Mutating a nanobody against a YbaK domain protein

The target was a YbaK/aminoacyl-tRNA synthetase-associated domain-containing protein from Bacillota.

Target sequence: MRVNNLRAQYIEFNNSFHTFEAAASEVKGSVNEFVKNICMIGEVGQLIVAIVKGEDRVSILRVSKVLNISHPRLITKKEVLEATGYPAGAVPSFGFEAIFLIDKKVTELEFVYTSGGSFNSLVKIHIRELLKANKGVVKRIRE

Starting nanobody, numbered sequentially along its chain: EVQLVESGGGVVQPGGSLRLSCVASRILSRTNLMAWYRQTPGNQRDWLATINYRGRSKYADSVKGRFTVSRDNAKNTVYLQMNSLRPEDTALYYCRDDVYDYWGQGTLVTVSS

Predicted starting complex, target first:
Amino acid sequence: MRVNNLRAQYIEFNNSFHTFEAAASEVKGSVNEFVKNICMIGEVGQLIVAIVKGEDRVSILRVSKVLNISHPRLITKKEVLEATGYPAGAVPSFGFEAIFLIDKKVTELEFVYTSGGSFNSLVKIHIRELLKANKGVVKRIRE
Amino acid sequence: EVQLVESGGGVVQPGGSLRLSCVASRILSRTNLMAWYRQTPGNQRDWLATINYRGRSKYADSVKGRFTVSRDNAKNTVYLQMNSLRPEDTALYYCRDDVYDYWGQGTLVTVSS
């Protein structure tokens, strides 16, 4: 089973998700296995996606230090669709051009659930496959 | 992993110009973010300029107006055009892939009478 030449599982549901708890219930899994994708824009216009566990927050300071840049700003809802090809709230962890940063705690999991590109879809993907898909930089970026 | 090789350094008189090149060992992705730094003995590396894949750039105040960063993506090469050089520009110049933290070995620029 593949998503864009990856060993991953695309899962589509009849219902939309509004919380990690609701999404976890649908797959009979743990909220602990979910990630969120925080999109930011750097000073020279680069798209940065910080991937952290659903329970964590992204540290803008640590993102700045990892990339040696001024503090990036959060992307706006209007910008998300143009920059990623996906609507706000449904951005996946791969499948578009961005600088991906992956928090160290995320890489301690065997697999994660991330958005499938819609409000009613998920992708279950092993961490090794995710790193191949997005060429993400692994650093501590959570607060 | 990518290797970066700087070149174009040398000895030049004050007021002169040099163009540095930084060649990458493989095709750089469209999310590539490159920067130039310099280092004098006993000091930390100073950031000079950053350029994204599409050519948008930002400069340190100390070099704004004198240095220009550019790139030729077909050649996997980033350039630093340095004009109106001063003795205080004497340093070892490095390019860096800011996303993956790869550095070149540097090229020496000496500005002296």

All structures and binding effects described here were predicted by computation, and none was measured.

The first trial made Asn32Ser+Asn52Gly in the nanobody, and the predicted effect was neutral. Position 32 in CDR1 had no lasting target contact before or after. In CDR2, Asn52 had rested against target Val44 and hydrogen-bonded to its backbone, whereas glycine only grazed it, suggesting that this bond was dispensable. The starting design remained the current lead.

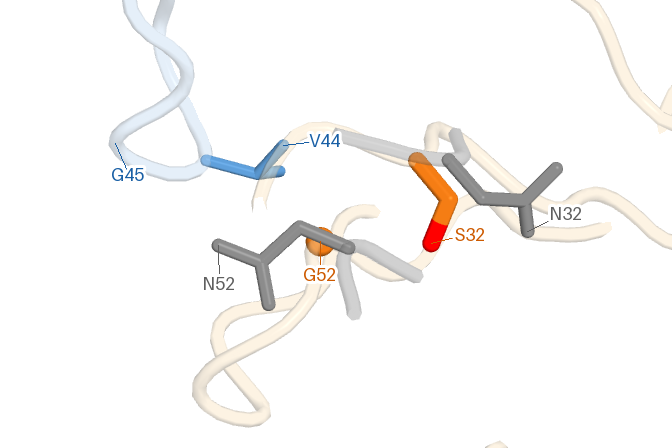
Asn32Ser+Asn52Gly is shown with target Val44 and Gly45, with old side chains gray, new ones orange and target residues blue. The close-ups each come from a single predicted structure, whose polar contacts are dashed; some don't hold up in repeat predictions, and the text doesn't count them.

Leu33Phe+Thr50Tyr came next and had a strongly negative predicted effect. Leu33 in CDR1 had lain against target Gln46, while Thr50 in CDR2 had made no stable contact. The variant could not be placed reliably on the target. The aromatic rings may have been too bulky, though neither could be blamed alone.

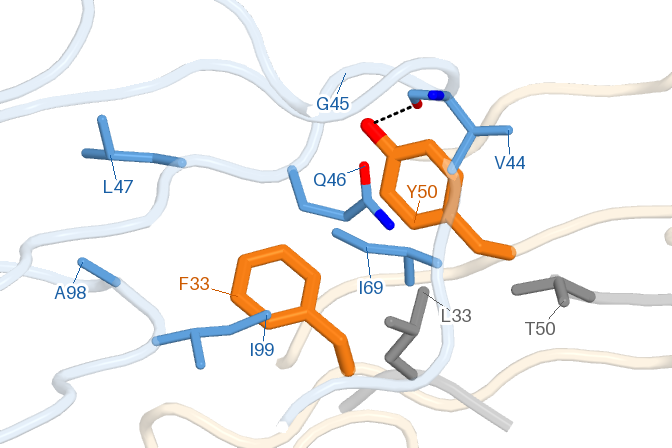
Leu33Phe+Thr50Tyr is shown with target residues including Val44, Gln46 and Ile99.

For Lys58Asn+Asp98Phe, the predicted effect was strongly negative. Lys58 in CDR2 had formed a salt bridge with target Glu43, and Asp98 in CDR3 had brushed target Val66, Leu67 and Asn68. With both charges removed and a large ring added, no dependable binding arrangement emerged, leaving the cause unresolved.

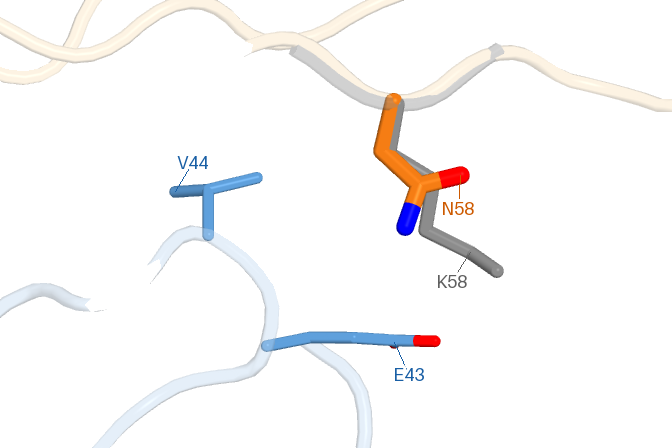
Lys58Asn is shown with target Glu43 and Val44, with the variant overlaid on the earlier design's pose.

The fourth trial combined Asn52Gly+Asp98Lys, with a strongly positive predicted effect. Where Asp98 had hardly touched the target, lysine formed a salt bridge with target Glu43, lay against target Asn68 and hydrogen-bonded to its backbone. Gly52 again gave up the bond to target Val44, and nanobody Arg30 lost its salt bridge with target Glu97. The longer reach of Lys98 plausibly helped, although it was not tested alone. This variant became the current lead.

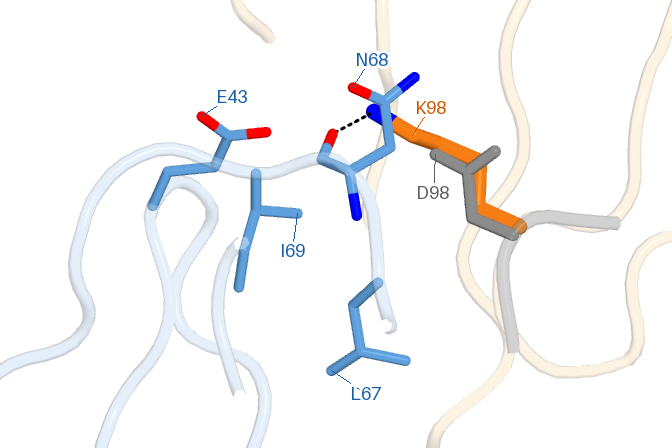
Asp98Lys is shown with target Glu43, Leu67, Asn68 and Ile69.

On that background, Leu33His+Lys98Leu had a negative predicted effect. The nanobody bound in a different orientation. Position 33 left target Gln46 for Glu97, Ala98 and Ile99, while position 98 traded target Glu43 and Asn68 for Val44. The new contacts apparently did not make up for the old arrangement.

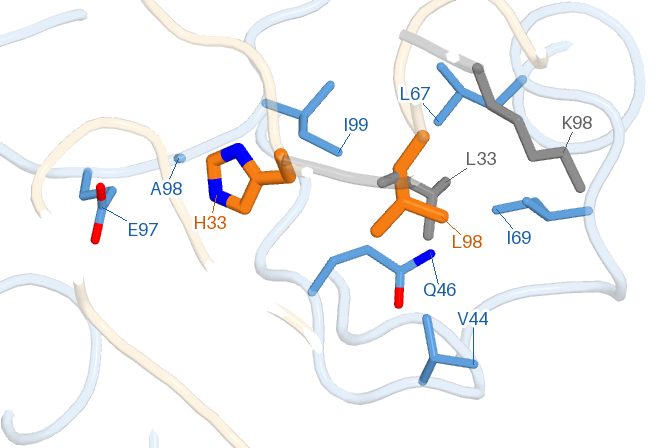
Leu33His+Lys98Leu is shown with target residues including Val44, Gln46 and Glu97.

The predicted effect of Leu33Phe+Tyr100Gly was strongly negative. Tyr100 in CDR3 had packed against target Lys135 and Val137 and hydrogen-bonded to the Lys135 backbone, work for which glycine has no side chain. No reliable complex emerged, but the earlier Phe33 variant had also lacked one, so either mutation could have been responsible.

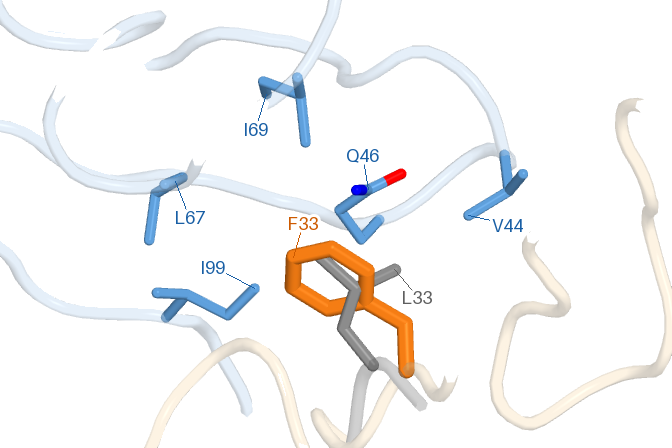
Leu33Phe is shown with target residues including Val44, Gln46 and Ile69.

Gly52Arg was tried alone and gave a large negative predicted effect. Glycine had sat at the edge of target Val44, whereas arginine found no steady partner and the nanobody adopted a different pose. The earlier arrangement probably could not accommodate such a long, charged side chain.

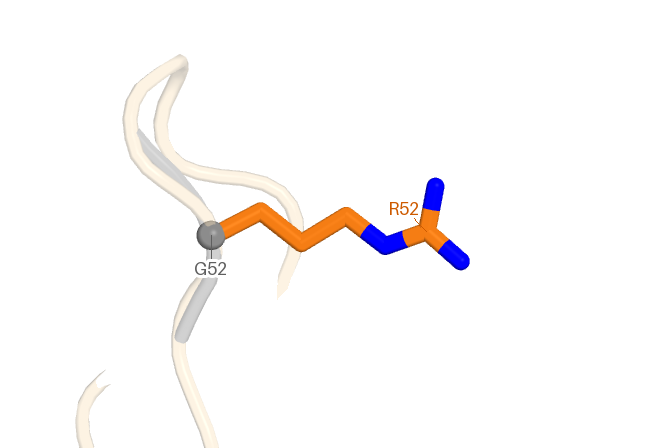
Gly52Arg is shown with the old binder overlaid on the new pose and no target residue near enough to draw.

With Gly52Val+Ser57Leu, the predicted effect was strongly negative. Both small CDR2 residues had lightly touched target Val44, and their larger, hydrophobic replacements left the binding mode uncertain. Crowding or an altered loop shape could have been the cause.

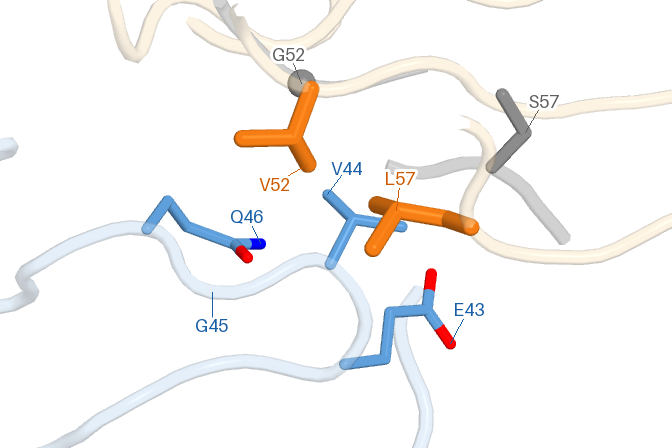
Gly52Val+Ser57Leu is shown with target Glu43 through Gln46, with the variant overlaid on the earlier design's pose.

The ninth trial, Leu33Thr, produced a strongly negative predicted effect. Leucine had packed against target Gln46, but threonine only skimmed target Val44, Gln46 and Ile99. Nanobody Arg30 regained its salt bridge with target Glu97 without rescuing the design. Leucine's shape and hydrophobicity seemed to suit this spot better than a short, polar side chain.

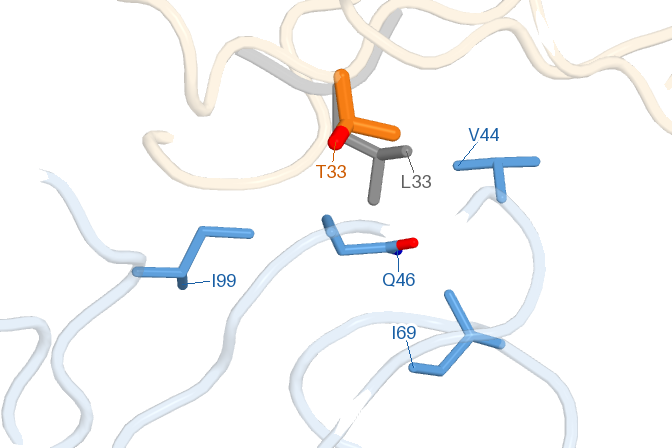
Leu33Thr is shown with target Val44, Gln46, Ile69 and Ile99.

Lys58Phe followed, and its predicted effect was strongly negative. Phenylalanine still leaned on target Glu43, but lost the salt bridge to it and the hydrogen bond that lysine made to target Ser70 in the current lead. A bulky nonpolar ring was probably a poor neighbor for these polar groups.

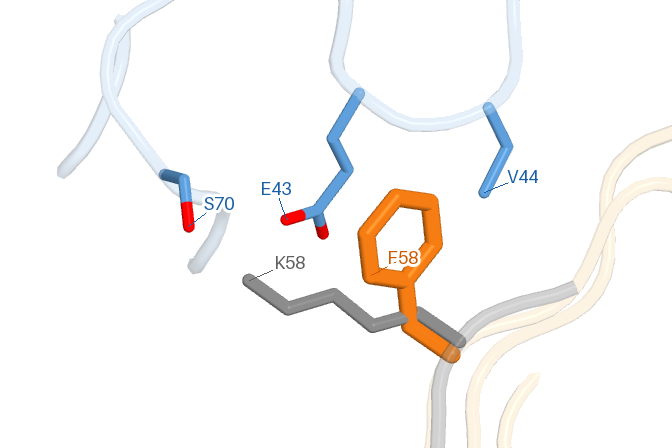
Lys58Phe is shown with target Glu43, Val44 and Ser70.

Ser57Ala+Val99Gly had a large negative predicted effect. Position 57 lost its faint contact with target Val44, and position 99 in CDR3 exchanged packing against target Ile99 for a backbone hydrogen bond to target Asn68. The nanobody shifted: its Thr31 moved from target Glu97 and Ala98 to Leu67 and Ile99, its Arg54 reached target Glu97, and its framework Tyr37 lost a hydrogen bond to target Asn68. Valine's hydrophobic contact may have helped hold the original pose.

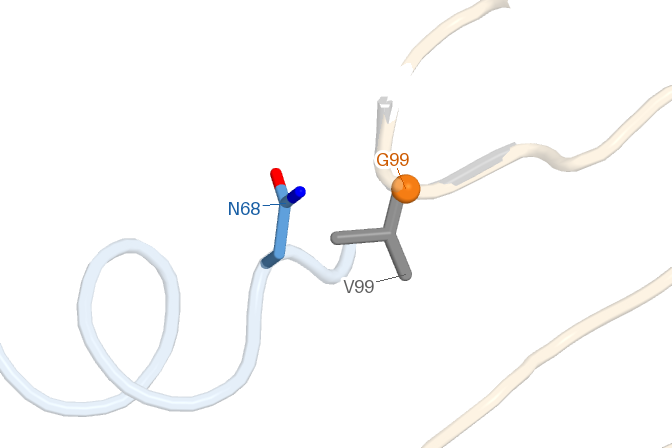
Val99Gly is shown with target Asn68, with the old binder overlaid on the new pose.

The twelfth trial introduced Lys58Ala+Lys98Ile, and the predicted effect was neutral. Both lysines' salt bridges and hydrogen bonds disappeared, while Ala58 still touched target Glu43 and Ile98 settled against target Leu67. Hydrophobic packing may have offset the losses, so these charges did not appear essential. The current lead kept both lysines.

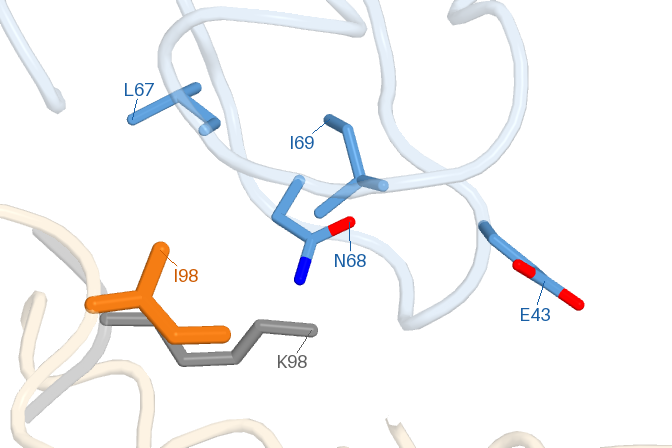
Lys98Ile is shown with target Glu43, Leu67, Asn68 and Ile69.

When Leu33Ser was tested, the predicted effect was strongly negative. Leucine had rested on target Gln46, whereas the serine variant had no trustworthy placement. As with threonine, a small hydroxyl-bearing side chain seemed unable to stand in for leucine.

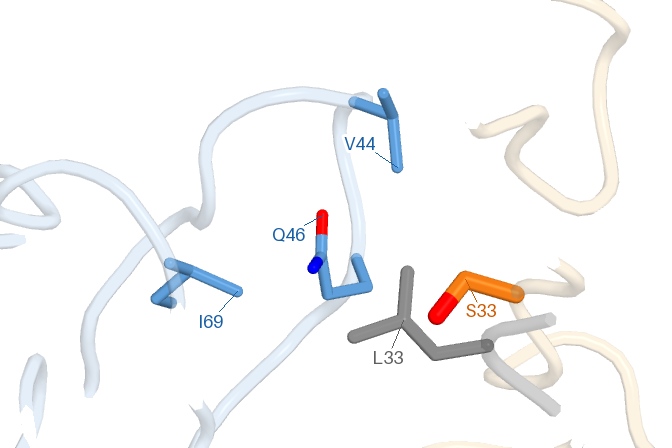
Leu33Ser is shown with target Val44, Gln46 and Ile69.

Ser57Thr had a positive predicted effect. Threonine adds a methyl group while keeping the hydroxyl, but both residues only grazed target Val44, so the contacts at this position did not explain the gain. The mutation joined Asn52Gly+Asp98Lys in the current lead.

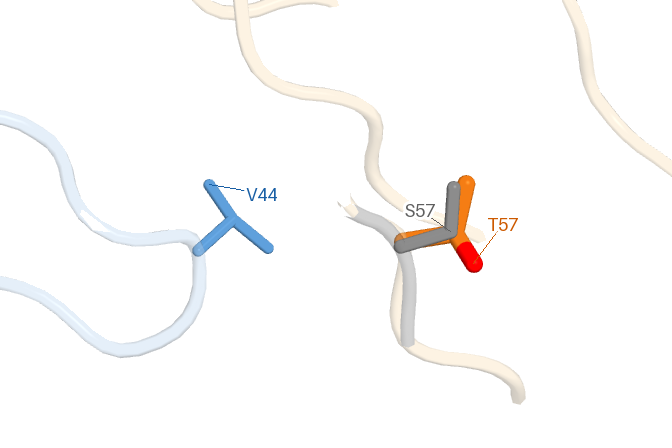
Ser57Thr is shown with target Val44.

For Arg30Met+Gly52Asn, the predicted effect was strongly negative. In the current lead, Arg30 in CDR1 again formed a salt bridge with target Glu97, which uncharged methionine cannot do. Asparagine restored a side chain where glycine had brushed target Val44. No convincing complex was obtained, and the two effects could not be separated.

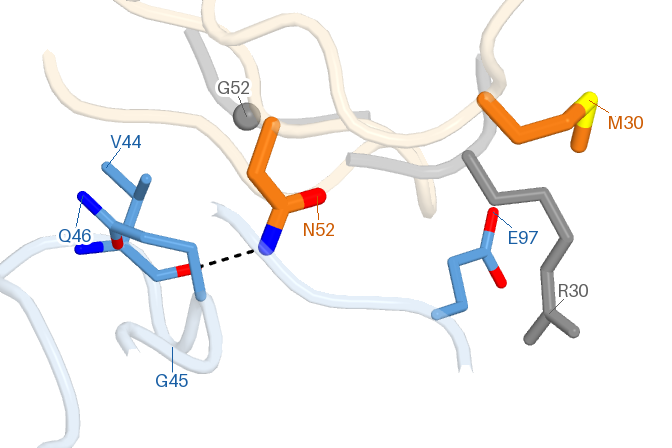
Arg30Met+Gly52Asn is shown with target Val44, Gly45, Gln46 and Glu97.

Arg30Lys+Leu33Ile gave a strongly negative predicted effect. Arg30 had paired with target Glu97, while Leu33 by now only lightly touched target Val44, Gln46 and Ile69. Although charge and hydrophobicity were preserved, the variant could not be positioned reliably, suggesting that side-chain shape mattered at one or both positions.

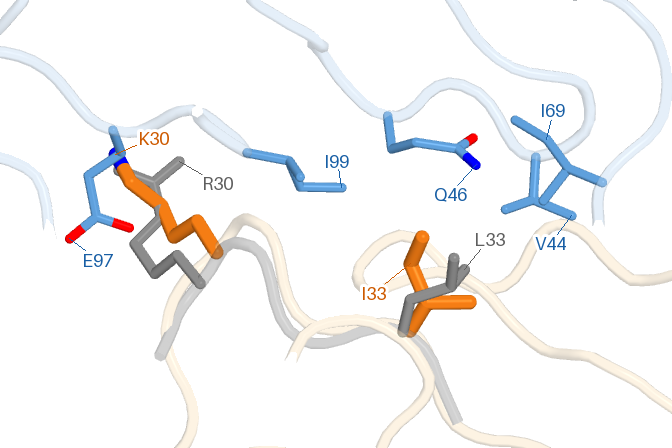
Arg30Lys+Leu33Ile is shown with target residues including Gln46, Ile69 and Glu97.

The best design overall carried Asn52Gly+Ser57Thr+Asp98Lys. Their combined predicted effect relative to the start was strongly positive, and the interface was modelled with confidence.

Final sequence: EVQLVESGGGVVQPGGSLRLSCVASRILSRTNLMAWYRQTPGNQRDWLATIGYRGRTKYADSVKGRFTVSRDNAKNTVYLQMNSLRPEDTALYYCRDKVYDYWGQGTLVTVSS

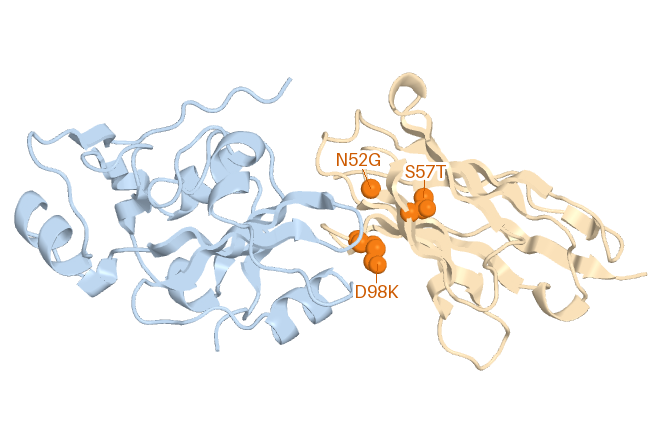
The whole final complex is shown with the target pale blue, the binder pale orange and the side chains that differ from the start as orange spheres.

Against this target, the predictions favored a CDR3 combining packing with hydrogen bonds to the target backbone: a long Lys98 on target Asn68, a hydrophobic Val99 on target Ile99, and an aromatic Tyr100 on target Lys135 and Val137. Nanobody Arg30 and Lys58 supplied positive charges for target Glu97 and Glu43, respectively, although alanine at 58 was tolerated together with isoleucine at 98. Nanobody Thr31, Tyr37 and Arg56 also carried contacts but were never varied.

The predictions also favored leucine at nanobody position 33, glycine at 52 and threonine at 57, despite their light contacts in the final model. They argued against small polar residues at 33, arginine at 52 and phenylalanine at 58. With less certainty, because those mutations came in pairs, they also disfavored other replacements for Leu33 or Gly52, changing Arg30, and cutting Val99 or Tyr100 back to glycine.